Substitutions in a helical minibinder against a bacterial tRNA ligase domain

The target was a bacterial protein containing a His/Gly/Thr/Pro-type tRNA ligase C-terminal domain, and the sequence used may represent only one domain of it. The site combined helices, strands and loops, with a hydrophobic middle and charged residues at its edges. All structures and outcomes described here were computed, and none was measured.

Target sequence: LGVERLFLSIVTEAYDEEELVSTDKNGNEKKETRTVMHFHPALAPYKAAVLPLVKKLTPKAEEVYDMLSKKFMVDFDEAGTIGKRYRRQDEIGTPFCITYDFDTLEKDNCVTVRDRDTMQQERVAIDDLVAYLEAKIQF

Starting binder sequence: MSEEEAMRKIDRLERALRIFMRNLHYYLREYSRSHGGWSESKIRRIARAIKKWLRAFIRALKQYVRREFRRLRQ

Predicted complex (target, then binder):
Amino acid sequence: LGVERLFLSIVTEAYDEEELVSTDKNGNEKKETRTVMHFHPALAPYKAAVLPLVKKLTPKAEEVYDMLSKKFMVDFDEAGTIGKRYRRQDEIGTPFCITYDFDTLEKDNCVTVRDRDTMQQERVAIDDLVAYLEAKIQF
Amino acid sequence: MSEEEAMRKIDRLERALRIFMRNLHYYLREYSRSHGGWSESKIRRIARAIKKWLRAFIRALKQYVRREFRRLRQ
Repeated sequence: LGVERLFLSIVTEAYDEEELVSTDKNGNEKKETRTVMHFHPALAPYKAAVLPLVKKLTPKAEEVYDMLSKKFMVDFDEAGTIGKRYRRQDEIGTPFCITYDFDTLEKDNCVTVRDRDTMQQERVAIDDLVAYLEAKIQF
Repeated sequence: MSEEEAMRKIDRLERALRIFMRNLHYYLREYSRSHGGWSESKIRRIARAIKKWLRAFIRALKQYVRREFRRLRQ
């Protein structure tokens, strides 16, 4: 009664389904189900995922990915809309998604960091990103 | 330990996890009975989520091993 039951206890406590309600382009209500694994970061296979907003930005986003990979297990996800990428990472428990966008390139050298659990987003300078993640993932 | 040895250990883990995943619906149904009882559709959804997570874990572990041994060869 050991490992299997403990494993299921941990995973089922982390598992959640949330209904997200939004408004489409025509003003109609749109409902989606979000599946999320609210894992402690130690249990997440990837600590963060780097998301280029569009494929044109992939080379620059890869530089961020390479820098973060020296310290963390990091995923790279360039398929589909940003929202769909968030959902894929939520399902496997990735605590943070990091989006490289045109403002990153052209304006402020900051990326958008999205928190899995709160879904809140904030702009974080690339130079501060390792320290930011260290504070959030490890104590 | 060599990269080949590390990958063989990961392959053994992957095979053990496939067996576990094959029985996951049964394990979840058993667990569910002592924790309030879930519908069959919820059990399937939880099982699917667990399988995605375990596959991501294996993928990440292989990525880690390949990266570490590439570093050591430099």

The binder had 74 residues and met the target with two helices and the loop between them. Its first helix lay against target Phe7, Leu8, Ser9 and Thr12. Its second ran from target Tyr15 and Glu17, past Phe7, Val11 and Pro45, to Tyr46 and Met73. Each round introduced substitutions into the running best, initially the starting binder, and was compared with it.

In round 1, the F20Q+R59K+A60M+Y64R variant was predicted to recognize the target far more poorly. No reliable bound arrangement emerged, so its contacts were unknown. Binder Phe20 and Tyr64 had packed against target Phe7 and Met73, Arg59 had engaged target Tyr46 and Asp75, and Ala60 had rested on target Pro45 and Tyr46. Replacing aromatic rings with polar groups or crowding the alanine's position could each have contributed. The set was discarded.

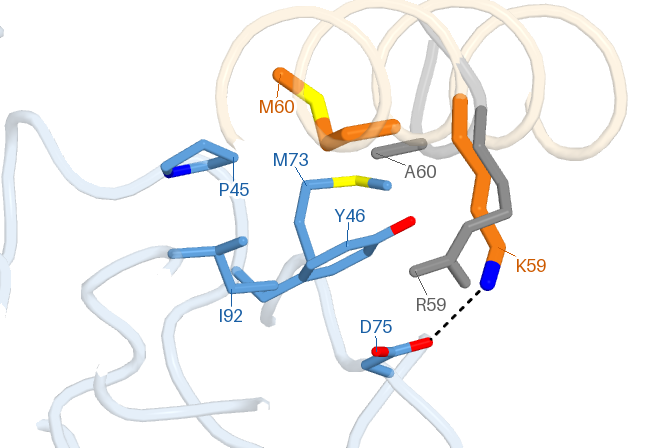
A60M and R59K near target Pro45, Tyr46, Met73, Asp75 and Ile92, with old side chains in gray, new ones in orange and target residues in blue. Dashes in these pictures mark polar contacts in a single prediction; the text follows the consensus of the predictions, so the two can differ.

Round 2 tested Y31H, and predicted affinity was about the same. Tyr31, in the binder's first helix, had packed against target Leu8, Ser9 and Thr12. The smaller histidine ring kept Leu8 and Ser9 but no longer reached Thr12, at no evident cost here. The running best was unchanged.

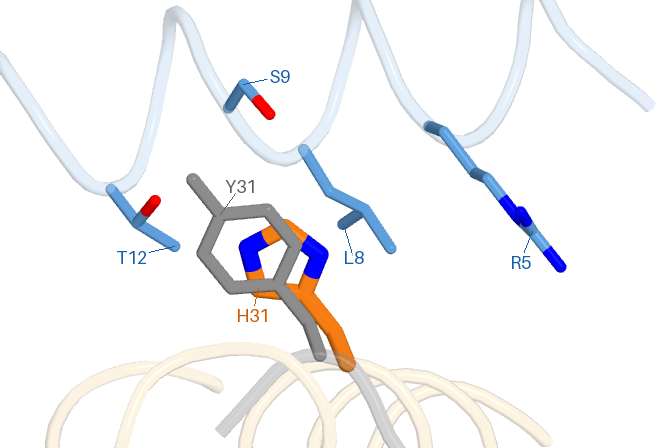
Y31H beside target Arg5, Leu8, Ser9 and Thr12.

In round 3, the modelled interaction of the F57H variant gained strength over the running best. Phe57, in the binder's second helix, had only grazed target Pro45. Histidine packed against that proline and hydrogen-bonded to the backbone of target Leu43. A ring with polar nitrogens probably suited this loop because it could both cover the proline and pair with the backbone, which phenylalanine cannot do. Elsewhere, binder Arg67 gained packing on target Ser69, while binder Gln63 lost its packing on target Met73. F57H was carried forward.

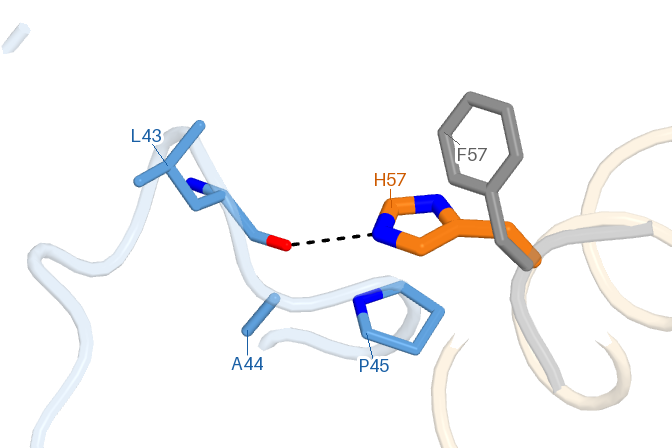
F57H beside target Leu43, Ala44 and Pro45.

Round 4 repeated Y31H, now alongside His57, and the variant was predicted to be a weaker binder than the running best. Histidine again kept target Leu8 and Ser9 and lost Thr12. Because the contact change matched that of round 2, it did not explain the different outcome. Tyr31 was retained.

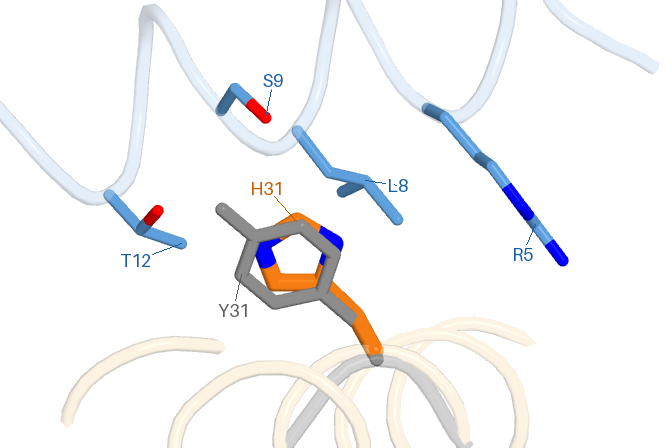
Y31H with target Arg5, Leu8, Ser9 and Thr12.

When introduced in round 5, W38F impaired predicted binding. Trp38, in the binder's connecting loop, had packed against target Thr12, which the smaller phenylalanine scarcely reached. Binder Tyr31 gained a hydrogen bond to that threonine, but this apparently did not replace the broad tryptophan surface. Trp38 stayed.

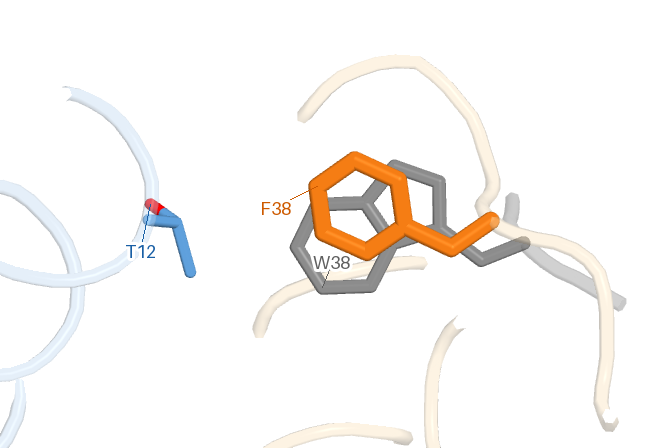
W38F beside target Thr12.

In round 6, the F20W+I46Q+L54I+Q63I variant showed far poorer predicted recognition of the target, and no dependable complex was obtained. Binder Phe20 and, marginally, Leu54 had touched target Phe7, and binder Ile46 had packed on target Tyr15. Binder Gln63 had hydrogen-bonded to target Tyr46, Tyr65 and the Val74 backbone, bonds that an isoleucine side chain cannot make. The set also put a polar group at a hydrophobic contact, so no single cause could be assigned. It was dropped.

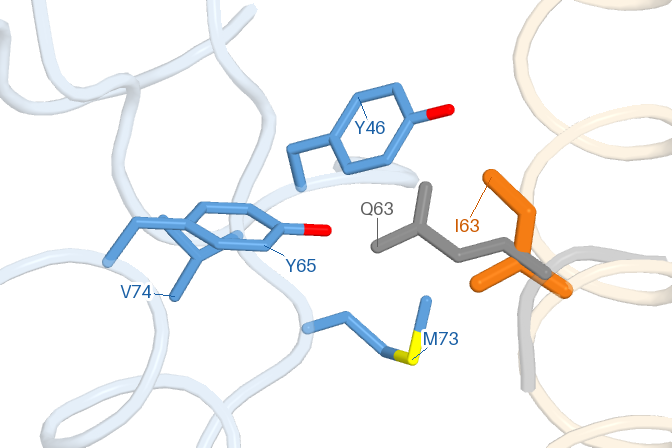
Q63I near target Tyr46, Tyr65, Met73 and Val74.

Round 7 tested I46L, and predicted affinity worsened. Like isoleucine, leucine at this second-helix position packed against target Tyr15. It also reached target Thr12, and binder Trp53 gained packing on target Ile92. These added contacts did not account for the decline, although the different branching of isoleucine may have fitted better. Ile46 was kept.

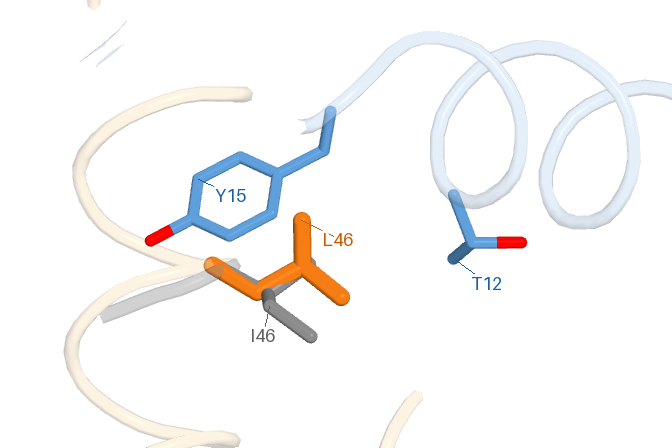
I46L beside target Thr12 and Tyr15.

In round 8, the modelled interaction of the F20Y+Y31L+R45F+A49E variant lost a great deal of strength, and the binder could not be placed reliably. Binder Phe20 and Tyr31 had covered the target helix from Phe7 to Thr12. Binder Arg45 had formed a salt bridge with target Glu17, and Ala49 had sat on target Tyr15. Removing the positive charge while adding a negative one nearby may have disfavored this acidic edge, though the effects were not separated. None of the substitutions was kept.

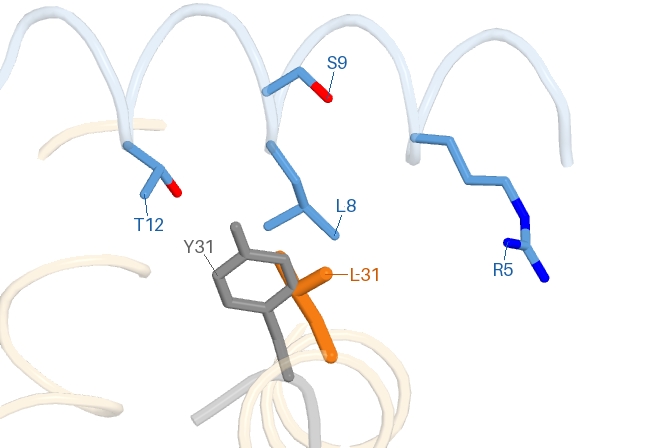
Y31L near target Arg5, Leu8, Ser9 and Thr12.

The K9A+I50V variant of round 9 was predicted to be a stronger binder than the running best. Position 9, in the binder's first helix, had no lasting target contact as lysine or alanine. In the second helix, Val50 packed against target Phe7 and Val11, as isoleucine had. Alanine may have stabilized its helix, or the smaller valine may have eased the fit, but the contacts did not reveal a cause. Both were carried forward.

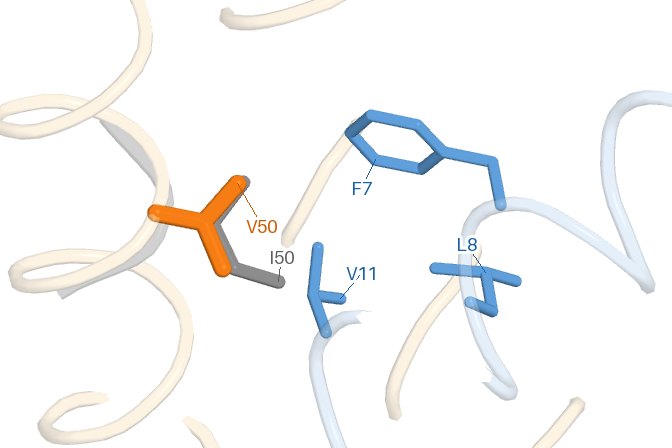
I50V beside target Phe7, Leu8 and Val11.

When introduced in round 10, L24W+W38Q impaired predicted binding. Binder Leu24 had only brushed target Leu8, whereas tryptophan packed against both Phe7 and Leu8. Gln38 lost the loop's contact with target Thr12. Binder Lys42 gained packing on target Tyr15, but binder Trp53 and Leu54 lost their contacts with target Val11 and Phe7, respectively. The new bulk may have displaced these neighbors, and removing Trp38 may also have been costly, as round 5 suggested. The pair was discarded.

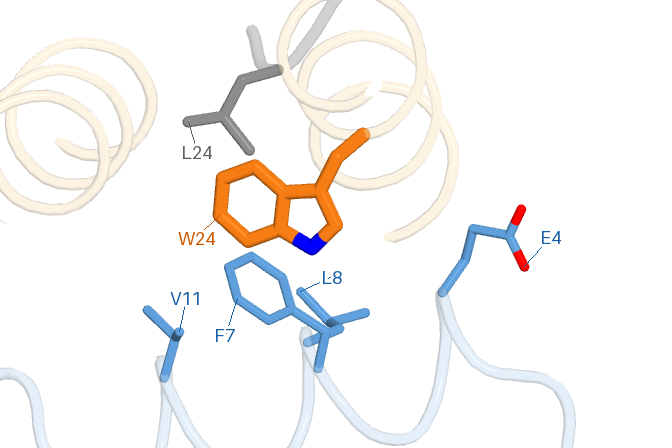
L24W beside target Glu4, Phe7, Leu8 and Val11.

In round 11, predicted recognition of the target was poorer in the K42F variant. Lys42, early in the binder's second helix, had made no persistent contact. Phenylalanine packed against target Tyr15 and Glu17, while binder Gln63 lost its hydrogen bond to the target Val74 backbone. A positive charge may have suited the surroundings of Glu17 better than a nonpolar ring. Lys42 remained.

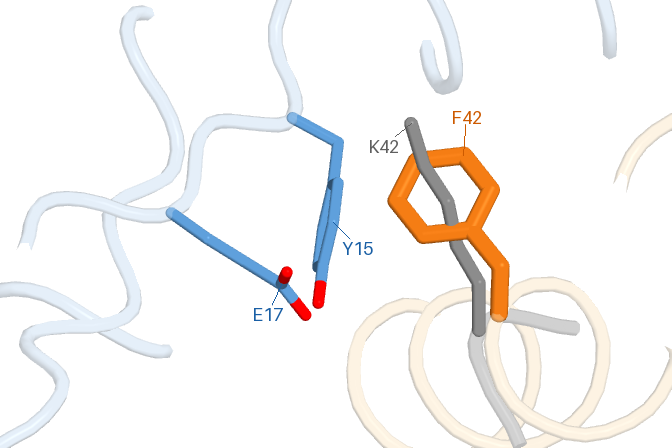
K42F beside target Tyr15 and Glu17.

Round 12 tested R45K+R59K, and predicted affinity worsened. Binder Lys45 preserved the salt bridge with target Glu17 but lost the packing that arginine had provided. Binder Arg59 by then only skimmed target Tyr46 and Ile92, and lysine instead formed a salt bridge with target Asp75. The flat, broad end of arginine may have mattered beyond its charge at either position. Both arginines were retained.

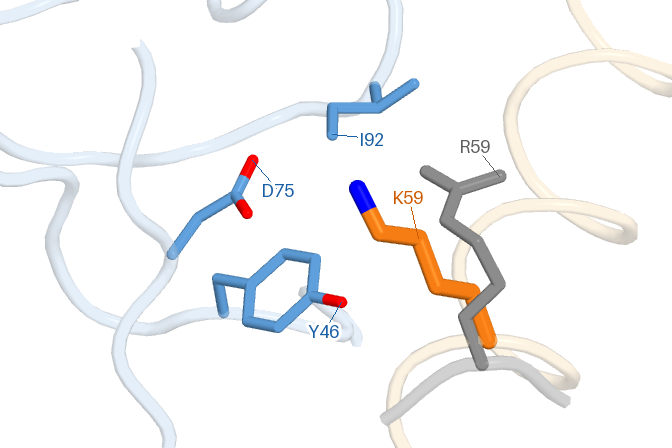
R59K near target Tyr46, Asp75 and Ile92.

In round 13, the modelled interaction of the K52Q+A60Y variant was far weaker than that of the running best, with no trustworthy bound structure. Binder Lys52 had formed a salt bridge with target Glu91, which neutral glutamine cannot reproduce. Binder Ala60 had packed on target Pro45 and Tyr46, where a tyrosine might not fit. Round 1 had also enlarged this residue and fared similarly, though neither round isolated it. The pair was dropped.

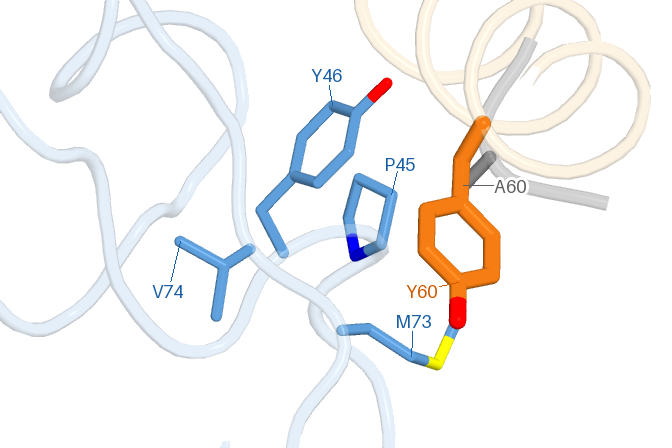
A60Y near target Pro45, Tyr46, Met73 and Val74.

The N23R+Y27L+Y31H+R33K variant of round 14 was predicted to bind more strongly than the running best. All of these positions lay in the binder's first helix, and neither 23 nor 33 held a steady target contact before or after. Leu27 packed against target Leu8, which tyrosine had only grazed, while His31 again kept target Leu8 and Ser9 and gave up Thr12. The new leucine-to-leucine packing was a plausible source of the gain, particularly as Y31H alone had not helped, but it was not tested separately. The whole set was carried forward.

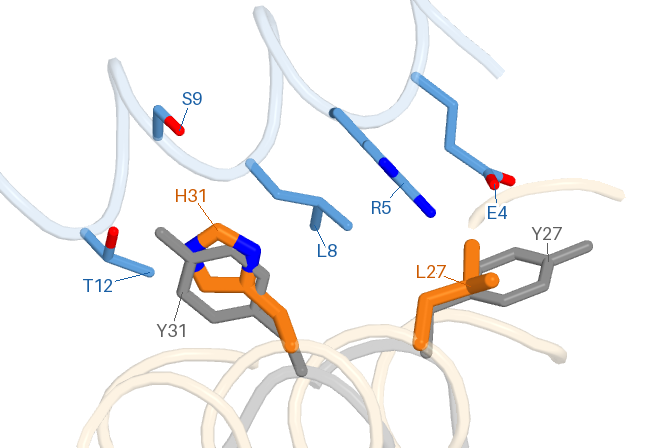
Y27L and Y31H beside target Glu4, Arg5, Leu8, Ser9 and Thr12.

When introduced in round 15, F20Y+L27V+L61F+Q63R impaired predicted binding. Binder Tyr20 left target Phe7 to pack against and hydrogen-bond with target Glu4, and binder Leu54 also lost Phe7. Binder Val27 touched target Glu4 as well as Leu8, and position 61 remained out of steady contact. Binder Arg63 exchanged the glutamine's hydrogen bond to target Tyr46 for bonds to Tyr65 and the Val74 backbone. Uncovering the hydrophobic Phe7 may have outweighed the new polar contacts. The set was discarded.

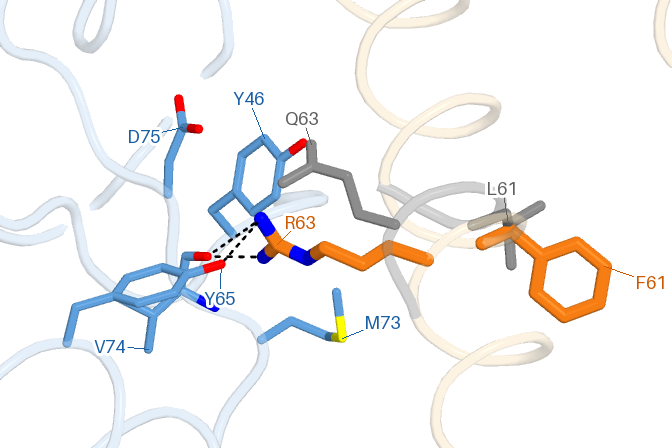
Q63R and L61F near target Tyr46, Tyr65, Met73, Val74 and Asp75.

In round 16, the K42F+Q63E variant was predicted to recognize the target more poorly. Binder Phe42 again packed against target Tyr15 and Glu17. Binder Glu63 kept the hydrogen bond to target Tyr46 and added packing on it. K42F had already been unfavorable alone and could have accounted for the decline, leaving the effect of glutamate uncertain. Neither was kept.

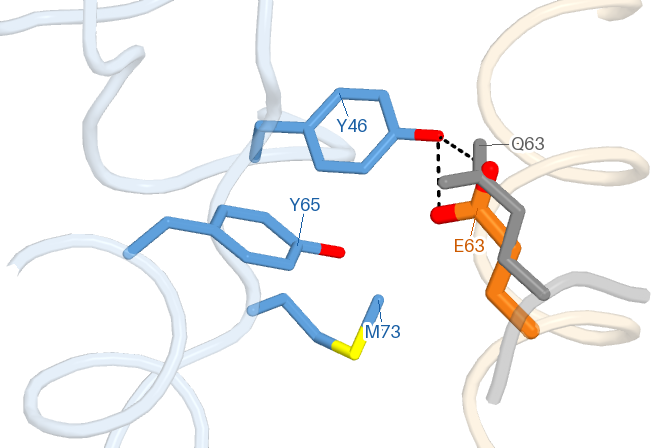
Q63E beside target Tyr46, Tyr65 and Met73.

Round 17 tested H31W+W53A, and predicted affinity worsened. Binder Trp31 extended the histidine's packing to target Arg5 and Thr12, hydrogen-bonding with the latter. Binder Trp53 had packed against target Phe7, Val11, Phe39 and Pro45 and hydrogen-bonded to the Leu43 backbone, whereas alanine retained only Phe39. Binder Phe20 gained contact with target Glu4, and binder Ala60 lost target Pro45. Emptying the hydrophobic center probably cost more than any gain at the edge. The pair was dropped.

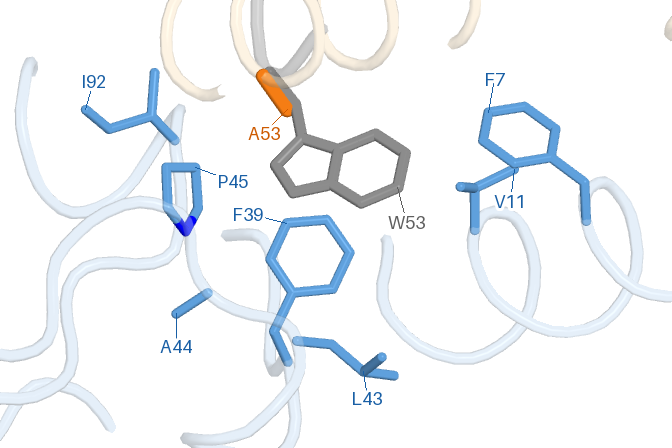
W53A near target Phe7, Val11, Phe39, Leu43, Ala44, Pro45 and Ile92.

In round 18, the modelled interaction of the R8E variant kept about the strength of the running best. Position 8, in the binder's first helix, had no steady target contact with either side chain, which probably explained the tolerance of a charge reversal. The running best was unchanged.

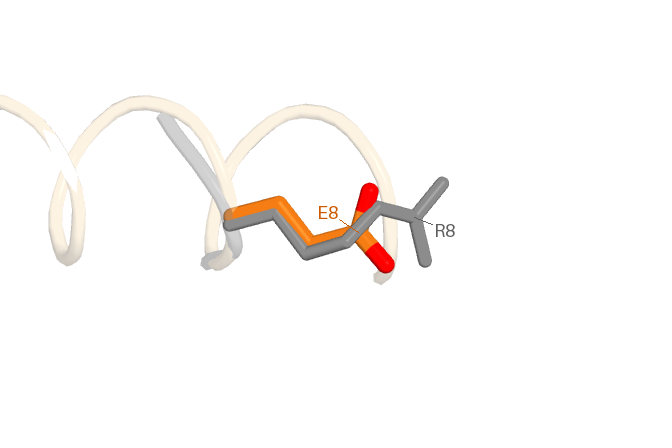
R8E on the binder, with no target residue close enough to be drawn.

The best design overall came from round 14 and carried K9A+N23R+Y27L+Y31H+R33K+I50V+F57H. It was predicted to bind far better than the starting binder, and its interface was modelled with confidence.

Final binder sequence: MSEEEAMRAIDRLERALRIFMRRLHYLLREHSKSHGGWSESKIRRIARAVKKWLRAHIRALKQYVRREFRRLRQ

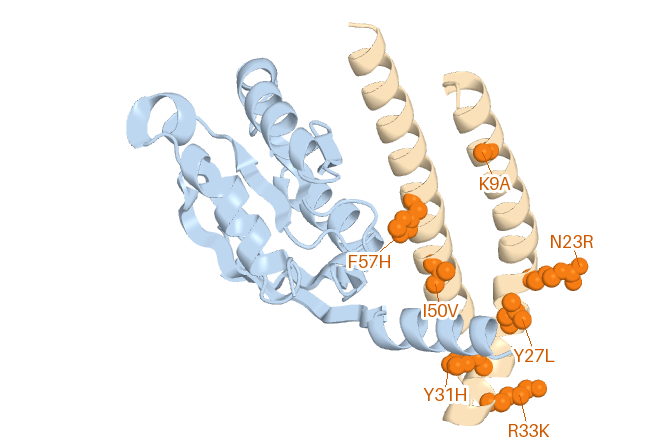
The whole final complex, with the target in pale blue, the binder in pale orange and the side chains that differ from the start as orange spheres.

The predictions favored a binder that covered the target's hydrophobic center around Phe7, Val11, Phe39 and Pro45, using Trp53 supported by Phe20, Val50 and Leu54. The clearest single gain came from binder His57, whose polar ring packed on target Pro45 and bonded to the Leu43 backbone. Binder Trp38 suited target Thr12, and binder Ile46 suited target Tyr15. On evidence from combined substitutions, the predictions also favored binder Leu27 against target Leu8, a small Ala60 against target Pro45 and Tyr46, and Gln63 bonding to that tyrosine. Positive charges at binder Arg45 and Lys52 complemented target Glu17 and Glu91, while binder position 31 accepted tyrosine or histidine depending on context.

The predictions disfavored a smaller side chain at binder position 38, leucine at 46 and phenylalanine at 42. Less certainly, they argued against shrinking binder Trp53, enlarging Ala60, replacing Phe20 or removing the positive charges facing the target's acidic edges. Added contacts alone were a poor guide, since several variants gained them and were still predicted to bind more weakly.